Designing a minibinder against a Bacillus riboflavin biosynthesis protein

The target is a riboflavin biosynthesis protein from Bacillus, or one domain of it: MEVIELSIPSSHGQSVHQPCVMALGFFDGVHLGHKQLLRQARALARQKGLAFKVMTFDRHPSQIITPHKAIRRYLTPLPEKVETFEAEGADAVYVIRFNQAFADIAPDLFIKRFIYELNCKQVVVGFDFSFGKGGTGNTDTLREASKGKYDLTIVPQLAFQMNKISSSKIRELLMTGSVRHIPEYLGDFYQVNCTVLASQKFGKSNQLILMLRYASYFLPEEGMYRVKISQENTSIEGWCRVEKGSTVLRVNGCGNHTCSLGQSASIKWIEQIREETVGLKGAYL

The starting binder is: SDFSEEEIRRMLRITEENMRKLEVLMRKARRKIREDGENRAMYRNDLAFLKRLYRILLKIRYKILQGEEITQYDRHMLEVVVNFVEAFQKEL

Predicted starting complex, target first:
């Protein structure tokens, strides 16, 4: 899968772009509603014999538009989001640099530069997609500009068993420590990719402590959590305390496995627990 | 530098506080090595790790005192040491 960076002012205007079906959005979390949108775009691309492409941004728009209320932590940071797009069968991903110049373009310039000039034949967006200066472009704007240029598919908000699926709802669940409900929205437990800074067994208890670095992830509310750490072919169950202002995660692990230092690992957040439920020898094993 | 002058001063205070705590913990570990023959190998392993944590803090303190650039990695490692110091204080 190819990853193509785009910006205003453009330095990439001479590239040849294959005709495509393009899914557009920020896609934070790549939740079940996002996956349904991506799969509809993939199906359309196959039906039309076109490439399947995704367009997203390098950062949340709020960082430029409303910097005092900016979202700087993500459900799915860009590297992991790109991996998910590849797993969903995207042939290429356009990553737009969300700078002030891009924030200031008119909706018609957005459509010209990022739809017409990219040889897009089918646009696939969510019902709430907005673009252009002041968010003045919407799905009606896209429909008006589509005449004789491209086809438009607008995907309604997904509900699974009457539960509306959104990135905002997932953040609410994280903010209340309700991580056990996350699979209803993501299809799996909330996952944070990290790097192992330290792994040590010590003391009479032979306690295993893992210290994990994470980047721009949204973390669950302060508290205690049952977690699963995965690295390649190994898995460690344990518990993790989330503390405000911490830039690393501490996991107390169970079992004989250790993690390789400086290597990638993932933490899955299974359920919030009370401190009294944390046993000396893994009471939940 | 990604850190304000106030943030760097706070990091120095935390570094020096945890160096003193590590000195106490290393003395306790040395005592256990002398007095507990059954668990001596375990306490030697603990002491070796505590010495490594202390060297991390020495490097961070040196960088702050010399006005060298403090990185996000330095902050991460300071937090790592603080967490292990707290864990060892419960064990030793």
């Amino acid at each position: 899968m190819e990853v193509i960076e785009l910006s205003i002012p453009s330095s990439h205007g001479q590239s040849v772009h294959q005709p495509c079906v393009m899914a557009l959005g920020f896609f934070d979390g790549v939740h079940l509603g996002h996956k349904q949108l991506l799969r509809q775009a993939r199906a359309l691309a196959r039906q039309k014999g076109l490439a399947f492409k995704v367009m997203t941004f390098d950062r949340h728009p709020s960082q430029i538009i409303t910097p005092h209320k900016a979202i700087r932590r993500y459900l799915t940071p860009l590297p992991e989001k790109v991996e998910t797009f590849e797993a969903e069968g995207a042939d290429a991903v356009y990553v737009i640099r969300f700078n002030q110049a891009f924030a200031d373009i008119a909706p018609d310039l957005f459509i010209k530069r990022f739809i017409y000039e990219l040889n897009c034949k089918q646009v696939v967006v969510g019902f709430d997609f907005s673009f252009g200066k002041g968010g003045t472009g919407n799905t009606d704007t896209l429909r008006e500009a589509s005449k004789g240029k491209y086809d438009l598919t607008i995907v309604p908000q997904l509900a699974f068993q009457m539960n509306k699926i959104s990135s905002s709802k997932i953040r609410e669940l994280l903010m209340t420590g309700s991580v056990r409900h996350i699979p209803e929205y993501l299809g799996d437990f909330y996952q944070v990719n990290c790097t192992v800074l330290a792994s040590q067994k010590f003391g009479k208890s032979n306690q295993l402590i893992l210290m994990l670095r994470y980047a721009s992830y949204f973390l669950p509310e302060e508290g205690m959590y049952r977690v699963k750490i995965s690295q390649e072919n190994t898995s460690i169950e344990g518990w993790c305390r989330v503390e405000k202002g911490s830039t690393v995660l501490r996991v107390n692990g169970c079992g004989n496995h250790t993690c390789s230092l400086g290597q990638s690992a993932s933490i899955k957040w299974i359920e919030q627990i009370r401190e009294e439920t944390v046993g000396l020898k893994g009471a939940y094993l | 530098s990604d850190f304000s002058e106030e943030e760097i001063r706070r990091m120095l205070r935390i570094t020096e506080e945890n160096m003193r705590k590590l000195e106490v913990l290393m003395r306790k570990a040395r005592r256990k090595i002398r007095e507990d023959g059954e668990n001596r190998a375990m306490y030697r392993n603990d002491l070796a790790f505590l010495k490594r944590l202390y060297r991390i803090l020495l490097k961070i303190r040196y960088k702050i005192l010399q006005g060298e650039e403090i990185t996000q990695y330095d902050r991460h490692m300071l937090e790592v040491v603080v967490n292990f110091v707290e864990a060892f204080q419960k064990e030793l």

All structures and effects described here come from computation, and none has been measured experimentally.

The first design changes arginine 75 to serine and methionine 77 to isoleucine in the binder's third helix. Arg75 rests against target Thr247, while Met77 grazes target Leu197. The calculation disfavors the pair. No reliable binding arrangement emerges, so contacts cannot explain why, and the starting sequence remains the parent, the design on which further changes are made.

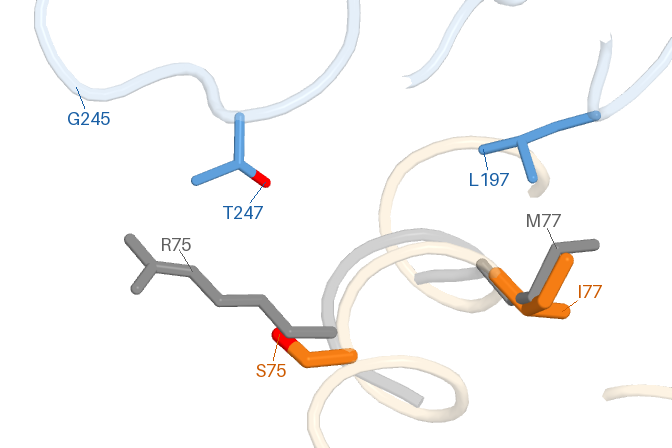
Arginine 75 to serine and methionine 77 to isoleucine, with old side chains gray, new ones orange, and target Leu197, Gly245 and Thr247 blue. The close-ups each come from a single predicted structure, whose polar contacts are dashed; the discussion ignores those that don't recur across predictions.

Next, binder histidine 76 changes to aspartate. The histidine lies against target Arg213 and Val248 and hydrogen-bonds to Thr247. This change is predicted to stabilize the complex and is carried forward. Asp76 keeps those contacts and adds a salt bridge to Arg213. Pairing opposite charges probably explains the gain, which comes even though binder Glu79 loses its hydrogen bonding to Thr247.

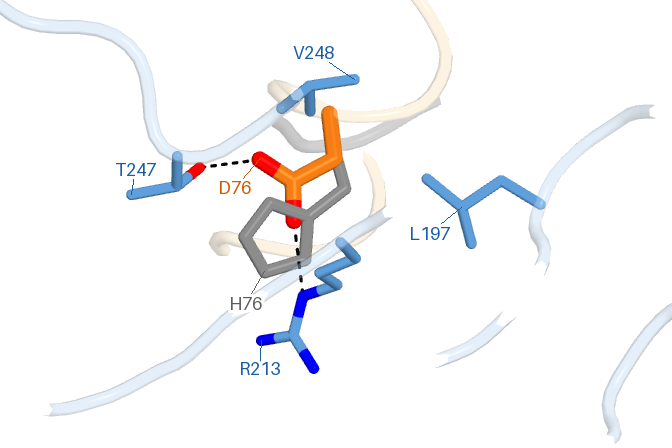
Histidine 76 to aspartate, with target Arg213, Thr247 and Val248.

On this parent, phenylalanine 49 changes to methionine in the second helix and phenylalanine 88 to asparagine in the third. The rings touch target Gln200 and Phe202, respectively. The design is strongly disfavored and is dropped. It cannot be placed confidently on the target; lost aromatic packing is a plausible cause, but either change could be responsible.

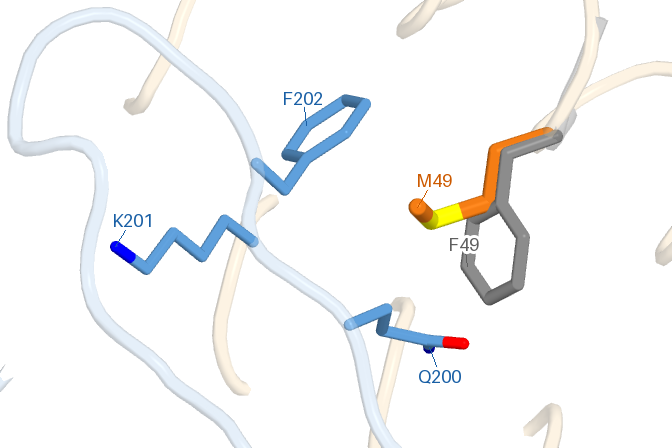
Phenylalanine 49 to methionine, with target Gln200, Lys201 and Phe202.

Another design changes aspartate 76 to methionine and glutamate 79 to phenylalanine. Asp76 holds the salt bridge, while Glu79 hydrogen-bonds to target Ser246 and touches Val248. Together they are predicted to destabilize the complex, so the parent stays. Met76 reaches target Leu197 and Phe79 meets target Met211, but both positions lose their polar bonds and the binder shifts. Hydrophobic packing seems a poor replacement for those bonds.

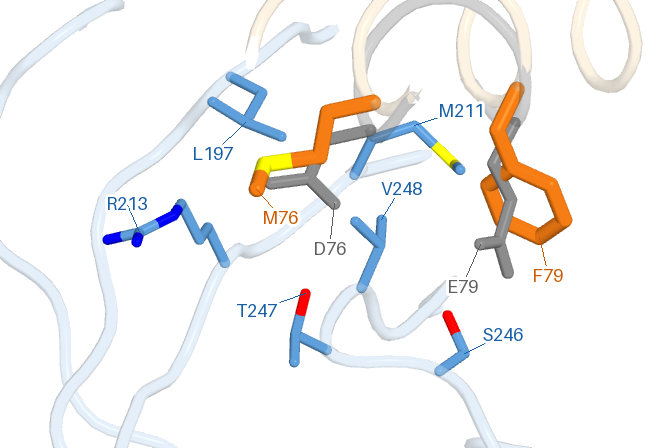
Aspartate 76 to methionine and glutamate 79 to phenylalanine, with target Leu197, Met211, Arg213 and Ser246.

Glutamate 79 to aspartate is then paired with glutamate 91 to serine. Glu79 reaches target Ser246; Glu91, near the binder's end, touches target Phe202 and Gly203 and hydrogen-bonds to the loop residues Lys204 and Ser205. The calculation prefers the parent. Asp79 only brushes target Met211 and Ser246, and Ser91 keeps just the Phe202 contact. Both side chains are probably too short to make the former hydrogen bonds.

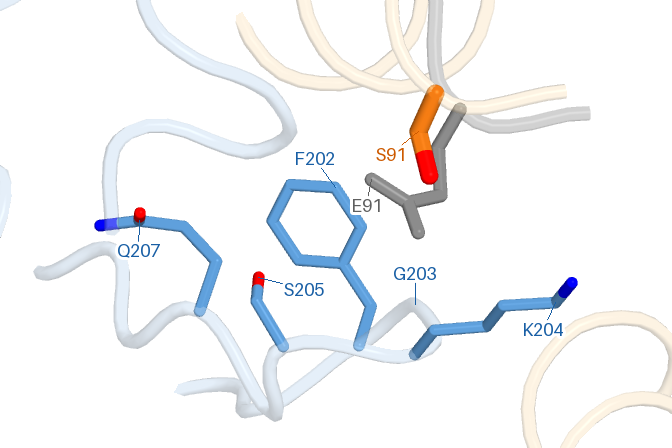
Glutamate 91 to serine, with target Phe202, Gly203, Lys204 and Ser205.

Binder phenylalanine 49, which leans on target Gln200, now changes to tyrosine alone. The change is predicted to destabilize the complex and is left behind. Tyrosine adds only a hydroxyl, which may be hard to accommodate here, though there is no dependable model of the complex to show how.

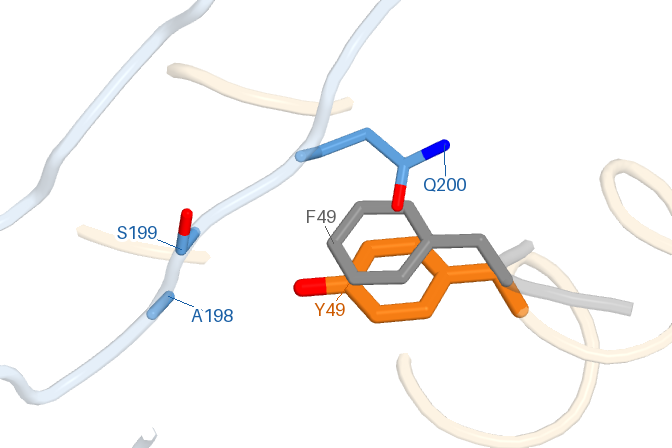
Phenylalanine 49 to tyrosine, with target Ala198, Ser199 and Gln200.

The next design combines aspartate 36 to glutamine with phenylalanine 49 to serine. Asp36, in a binder loop, forms a salt bridge with target Lys204, and Phe49 meets target Gln200. The calculation disfavors the design, and the parent stands. Gln36 makes no lasting target contact, while Ser49 hydrogen-bonds to Gln200. That bond apparently does not repay the combined loss of ring and salt bridge.

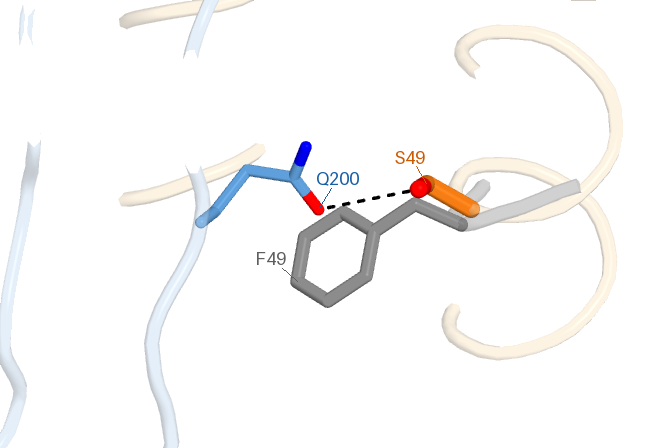
Phenylalanine 49 to serine, with target Gln200.

Aspartate 36 to asparagine comes with phenylalanine 88 to tryptophan, altering the binder's partners for target Lys204 and Phe202. This pair is predicted to destabilize the complex and is not kept. Asn36 loses the salt bridge, and Trp88 spans target Gln200 and Phe202. Binder Met42, Asp46 and Glu91 also lose contacts with target Gly203 or Lys204, suggesting a looser hold on that loop.

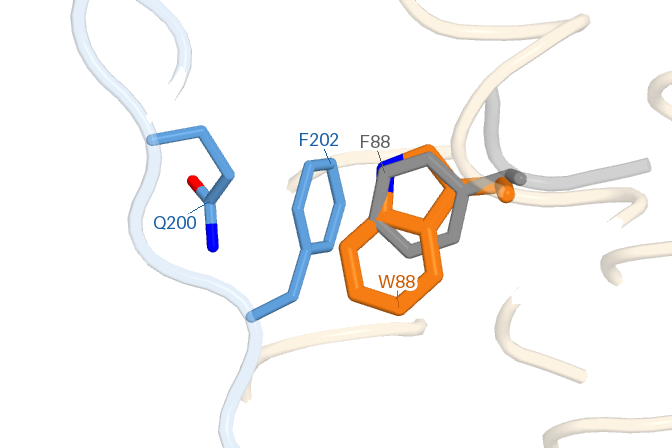
Phenylalanine 88 to tryptophan, with target Gln200 and Phe202.

In the binder's third helix, asparagine 83 changes to glutamine and phenylalanine 84 to glycine. Asn83 touches target Met211 and Arg250, while Phe84 nestles among the target's strand residues Ala198, Gln200, Phe202, Ile209 and Met211. The calculation strongly disfavors the pair, which is discarded. No trustworthy arrangement is found. Glycine would vacate a largely hydrophobic site and may weaken the helix, although its effect is not isolated.

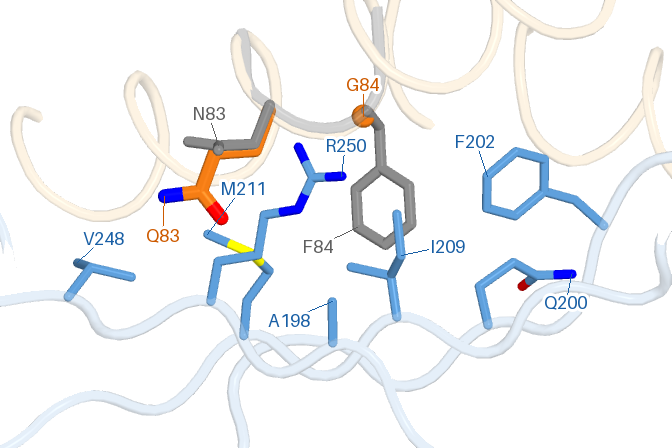
Phenylalanine 84 to glycine and asparagine 83 to glutamine, overlaid on the parent's pose, with target Phe202, Ile209, Met211 and Arg250.

Tyrosine 43 to aspartate, in the binder's second helix, accompanies phenylalanine 84 to isoleucine. Tyr43 only skims target Lys204, whereas Phe84 fills the site beside target Ile209 and Met211. A large destabilization is predicted, and the parent is retained. The binder's placement is again uncertain. Isoleucine may be hydrophobic enough yet lack the ring's reach and shape, though Asp43 could also contribute.

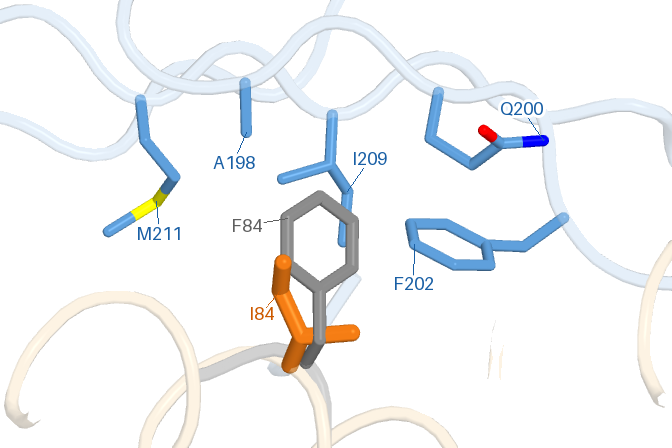
Phenylalanine 84 to isoleucine, with target Ala198, Gln200, Phe202, Ile209 and Met211.

The following design changes aspartate 46 to tyrosine in the second helix and glutamine 72 to methionine in the third. Asp46 touches target Phe202 and hydrogen-bonds to the Gly203 backbone; Gln72 hydrogen-bonds to target Thr247. The calculation favors this design, making it the parent. Tyr46 preserves the aspartate's interactions, and Met72 merely grazes target Arg213. Binder Asn45 gains a hydrogen bond to target Gln200, which Phe88 now also touches, while the Asp36 salt bridge disappears. A neutral ring may suit the neighborhood of Phe202 better than a charge, but the credit cannot be divided.

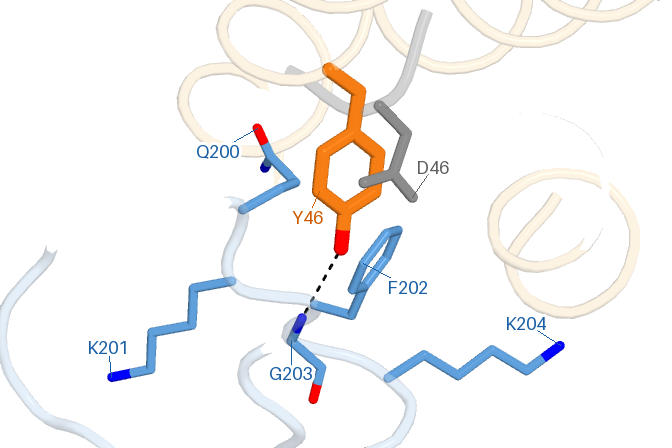
Aspartate 46 to tyrosine, with target Gln200, Phe202 and Gly203.

Leucine 58 to glutamine is then joined by tyrosine 73 to leucine. Leu58, in the second helix, has no persistent target contact, and Tyr73, in the third, lies against target Arg213. The pair is predicted to stabilize the complex greatly, and both changes pass into the parent. Gln58 still has no regular target partner, and Leu73 still meets Arg213, so the contacts do not explain the gain.

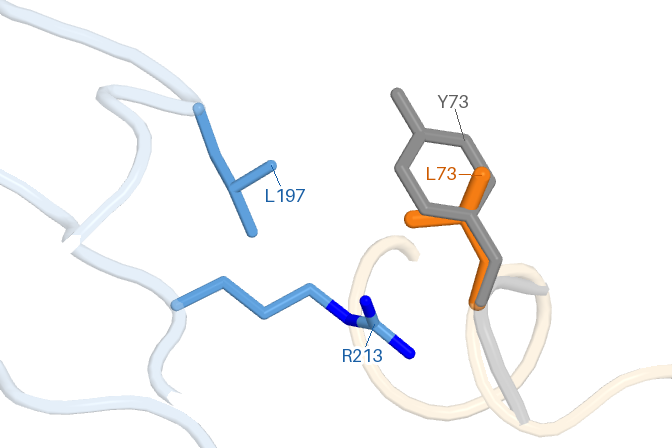
Tyrosine 73 to leucine, with target Leu197 and Arg213.

Next come alanine 29 to valine and asparagine 83 to histidine. Ala29, in the first helix, does not engage the target; Asn83 touches target Met211 and, in this parent, hydrogen-bonds to Arg250. The calculation is essentially indifferent, so the parent stays. Val29 remains off the interface, and His83 rests against both target residues without the hydrogen bond. Packing may roughly compensate for it.

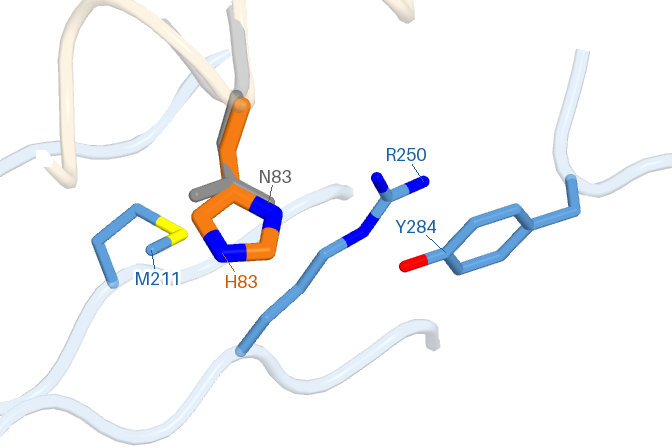
Asparagine 83 to histidine, with target Met211, Arg250 and Tyr284.

Another design changes phenylalanine 88 to tyrosine and glutamate 91 to glutamine. Phe88 contacts target Gln200 and Phe202, while Glu91 lies against Phe202 and Lys204 and hydrogen-bonds with the latter. The pair is strongly disfavored by the calculation and set aside. Both new residues touch Phe202, but Gln91 lets go of Lys204. Tyr88 hydrogen-bonds to Gln200 as binder Asn45 loses its own bond there. Competition for Gln200 and a weaker grip on the loop may both matter.

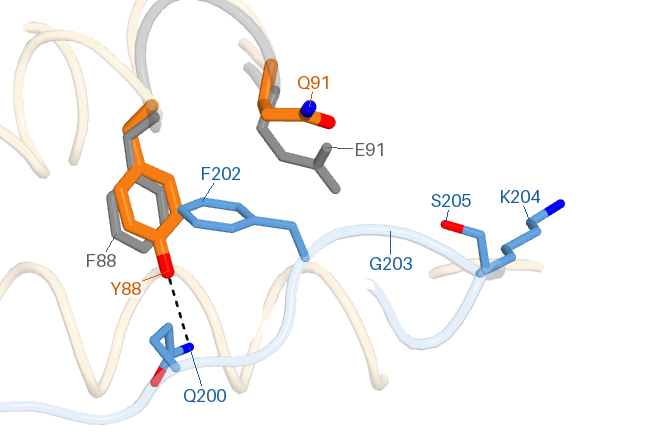
Glutamate 91 to glutamine and phenylalanine 88 to tyrosine, with target Gln200, Phe202 and Lys204.

Glycine 37 to proline is combined with asparagine 83 to histidine. Gly37 sits in a binder loop without sustained target contact, and Asn83 meets target Met211 and Arg250. Predicted stability is about unchanged, and neither change is adopted. Pro37 gains no target partner, while His83 again trades a hydrogen bond for packing, suggesting that this position tolerates either.

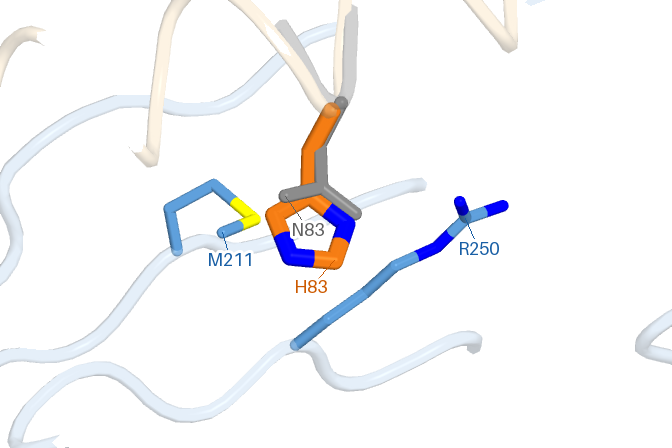
Asparagine 83 to histidine, with target Met211 and Arg250.

The best design carries histidine 76 to aspartate, aspartate 46 to tyrosine, glutamine 72 to methionine, leucine 58 to glutamine and tyrosine 73 to leucine. The calculation strongly favors it over the start and models its interface with confidence.

Its sequence is: SDFSEEEIRRMLRITEENMRKLEVLMRKARRKIREDGENRAMYRNYLAFLKRLYRILQKIRYKILQGEEITMLDRDMLEVVVNFVEAFQKEL

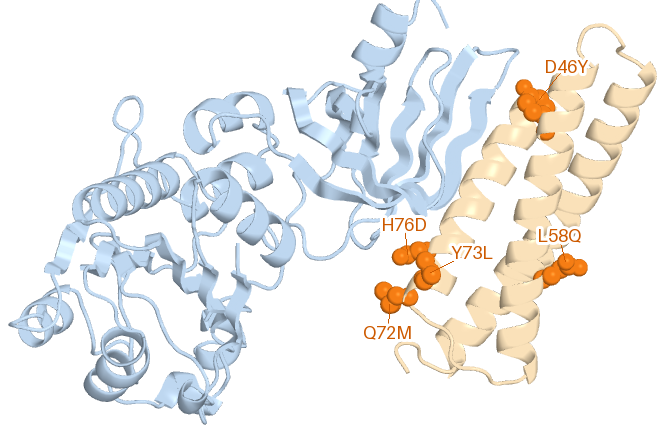
The whole final complex, with the target pale blue, the binder pale orange and the changed side chains as orange spheres.

The predictions favor a binder whose third helix lays hydrophobic side chains across the target's strands. Phe84 sits at the center, with Met77 and Val80 against target Leu197, and Ala87 and Phe88 against target Phe202. The second helix adds Phe49 against target Gln200 and Tyr46 beside target Phe202 and Gly203. Around this patch, the predictions favor matched polar groups: most clearly aspartate at binder position 76, facing target Arg213, and probably the long glutamates at 79 and 91, which reach the target's loops. Position 83 appears to accept asparagine or histidine. Tyr46 with Met72, and Gln58 with Leu73, are supported only as pairs.

The calculations argue against tyrosine at binder position 49. On the less direct evidence of paired changes, they also argue against replacing the phenylalanines at 49, 84 and 88 with nonaromatic residues, enlarging the side chain at 88, making 76 and 79 hydrophobic, and shortening or neutralizing the glutamates at 79 and 91.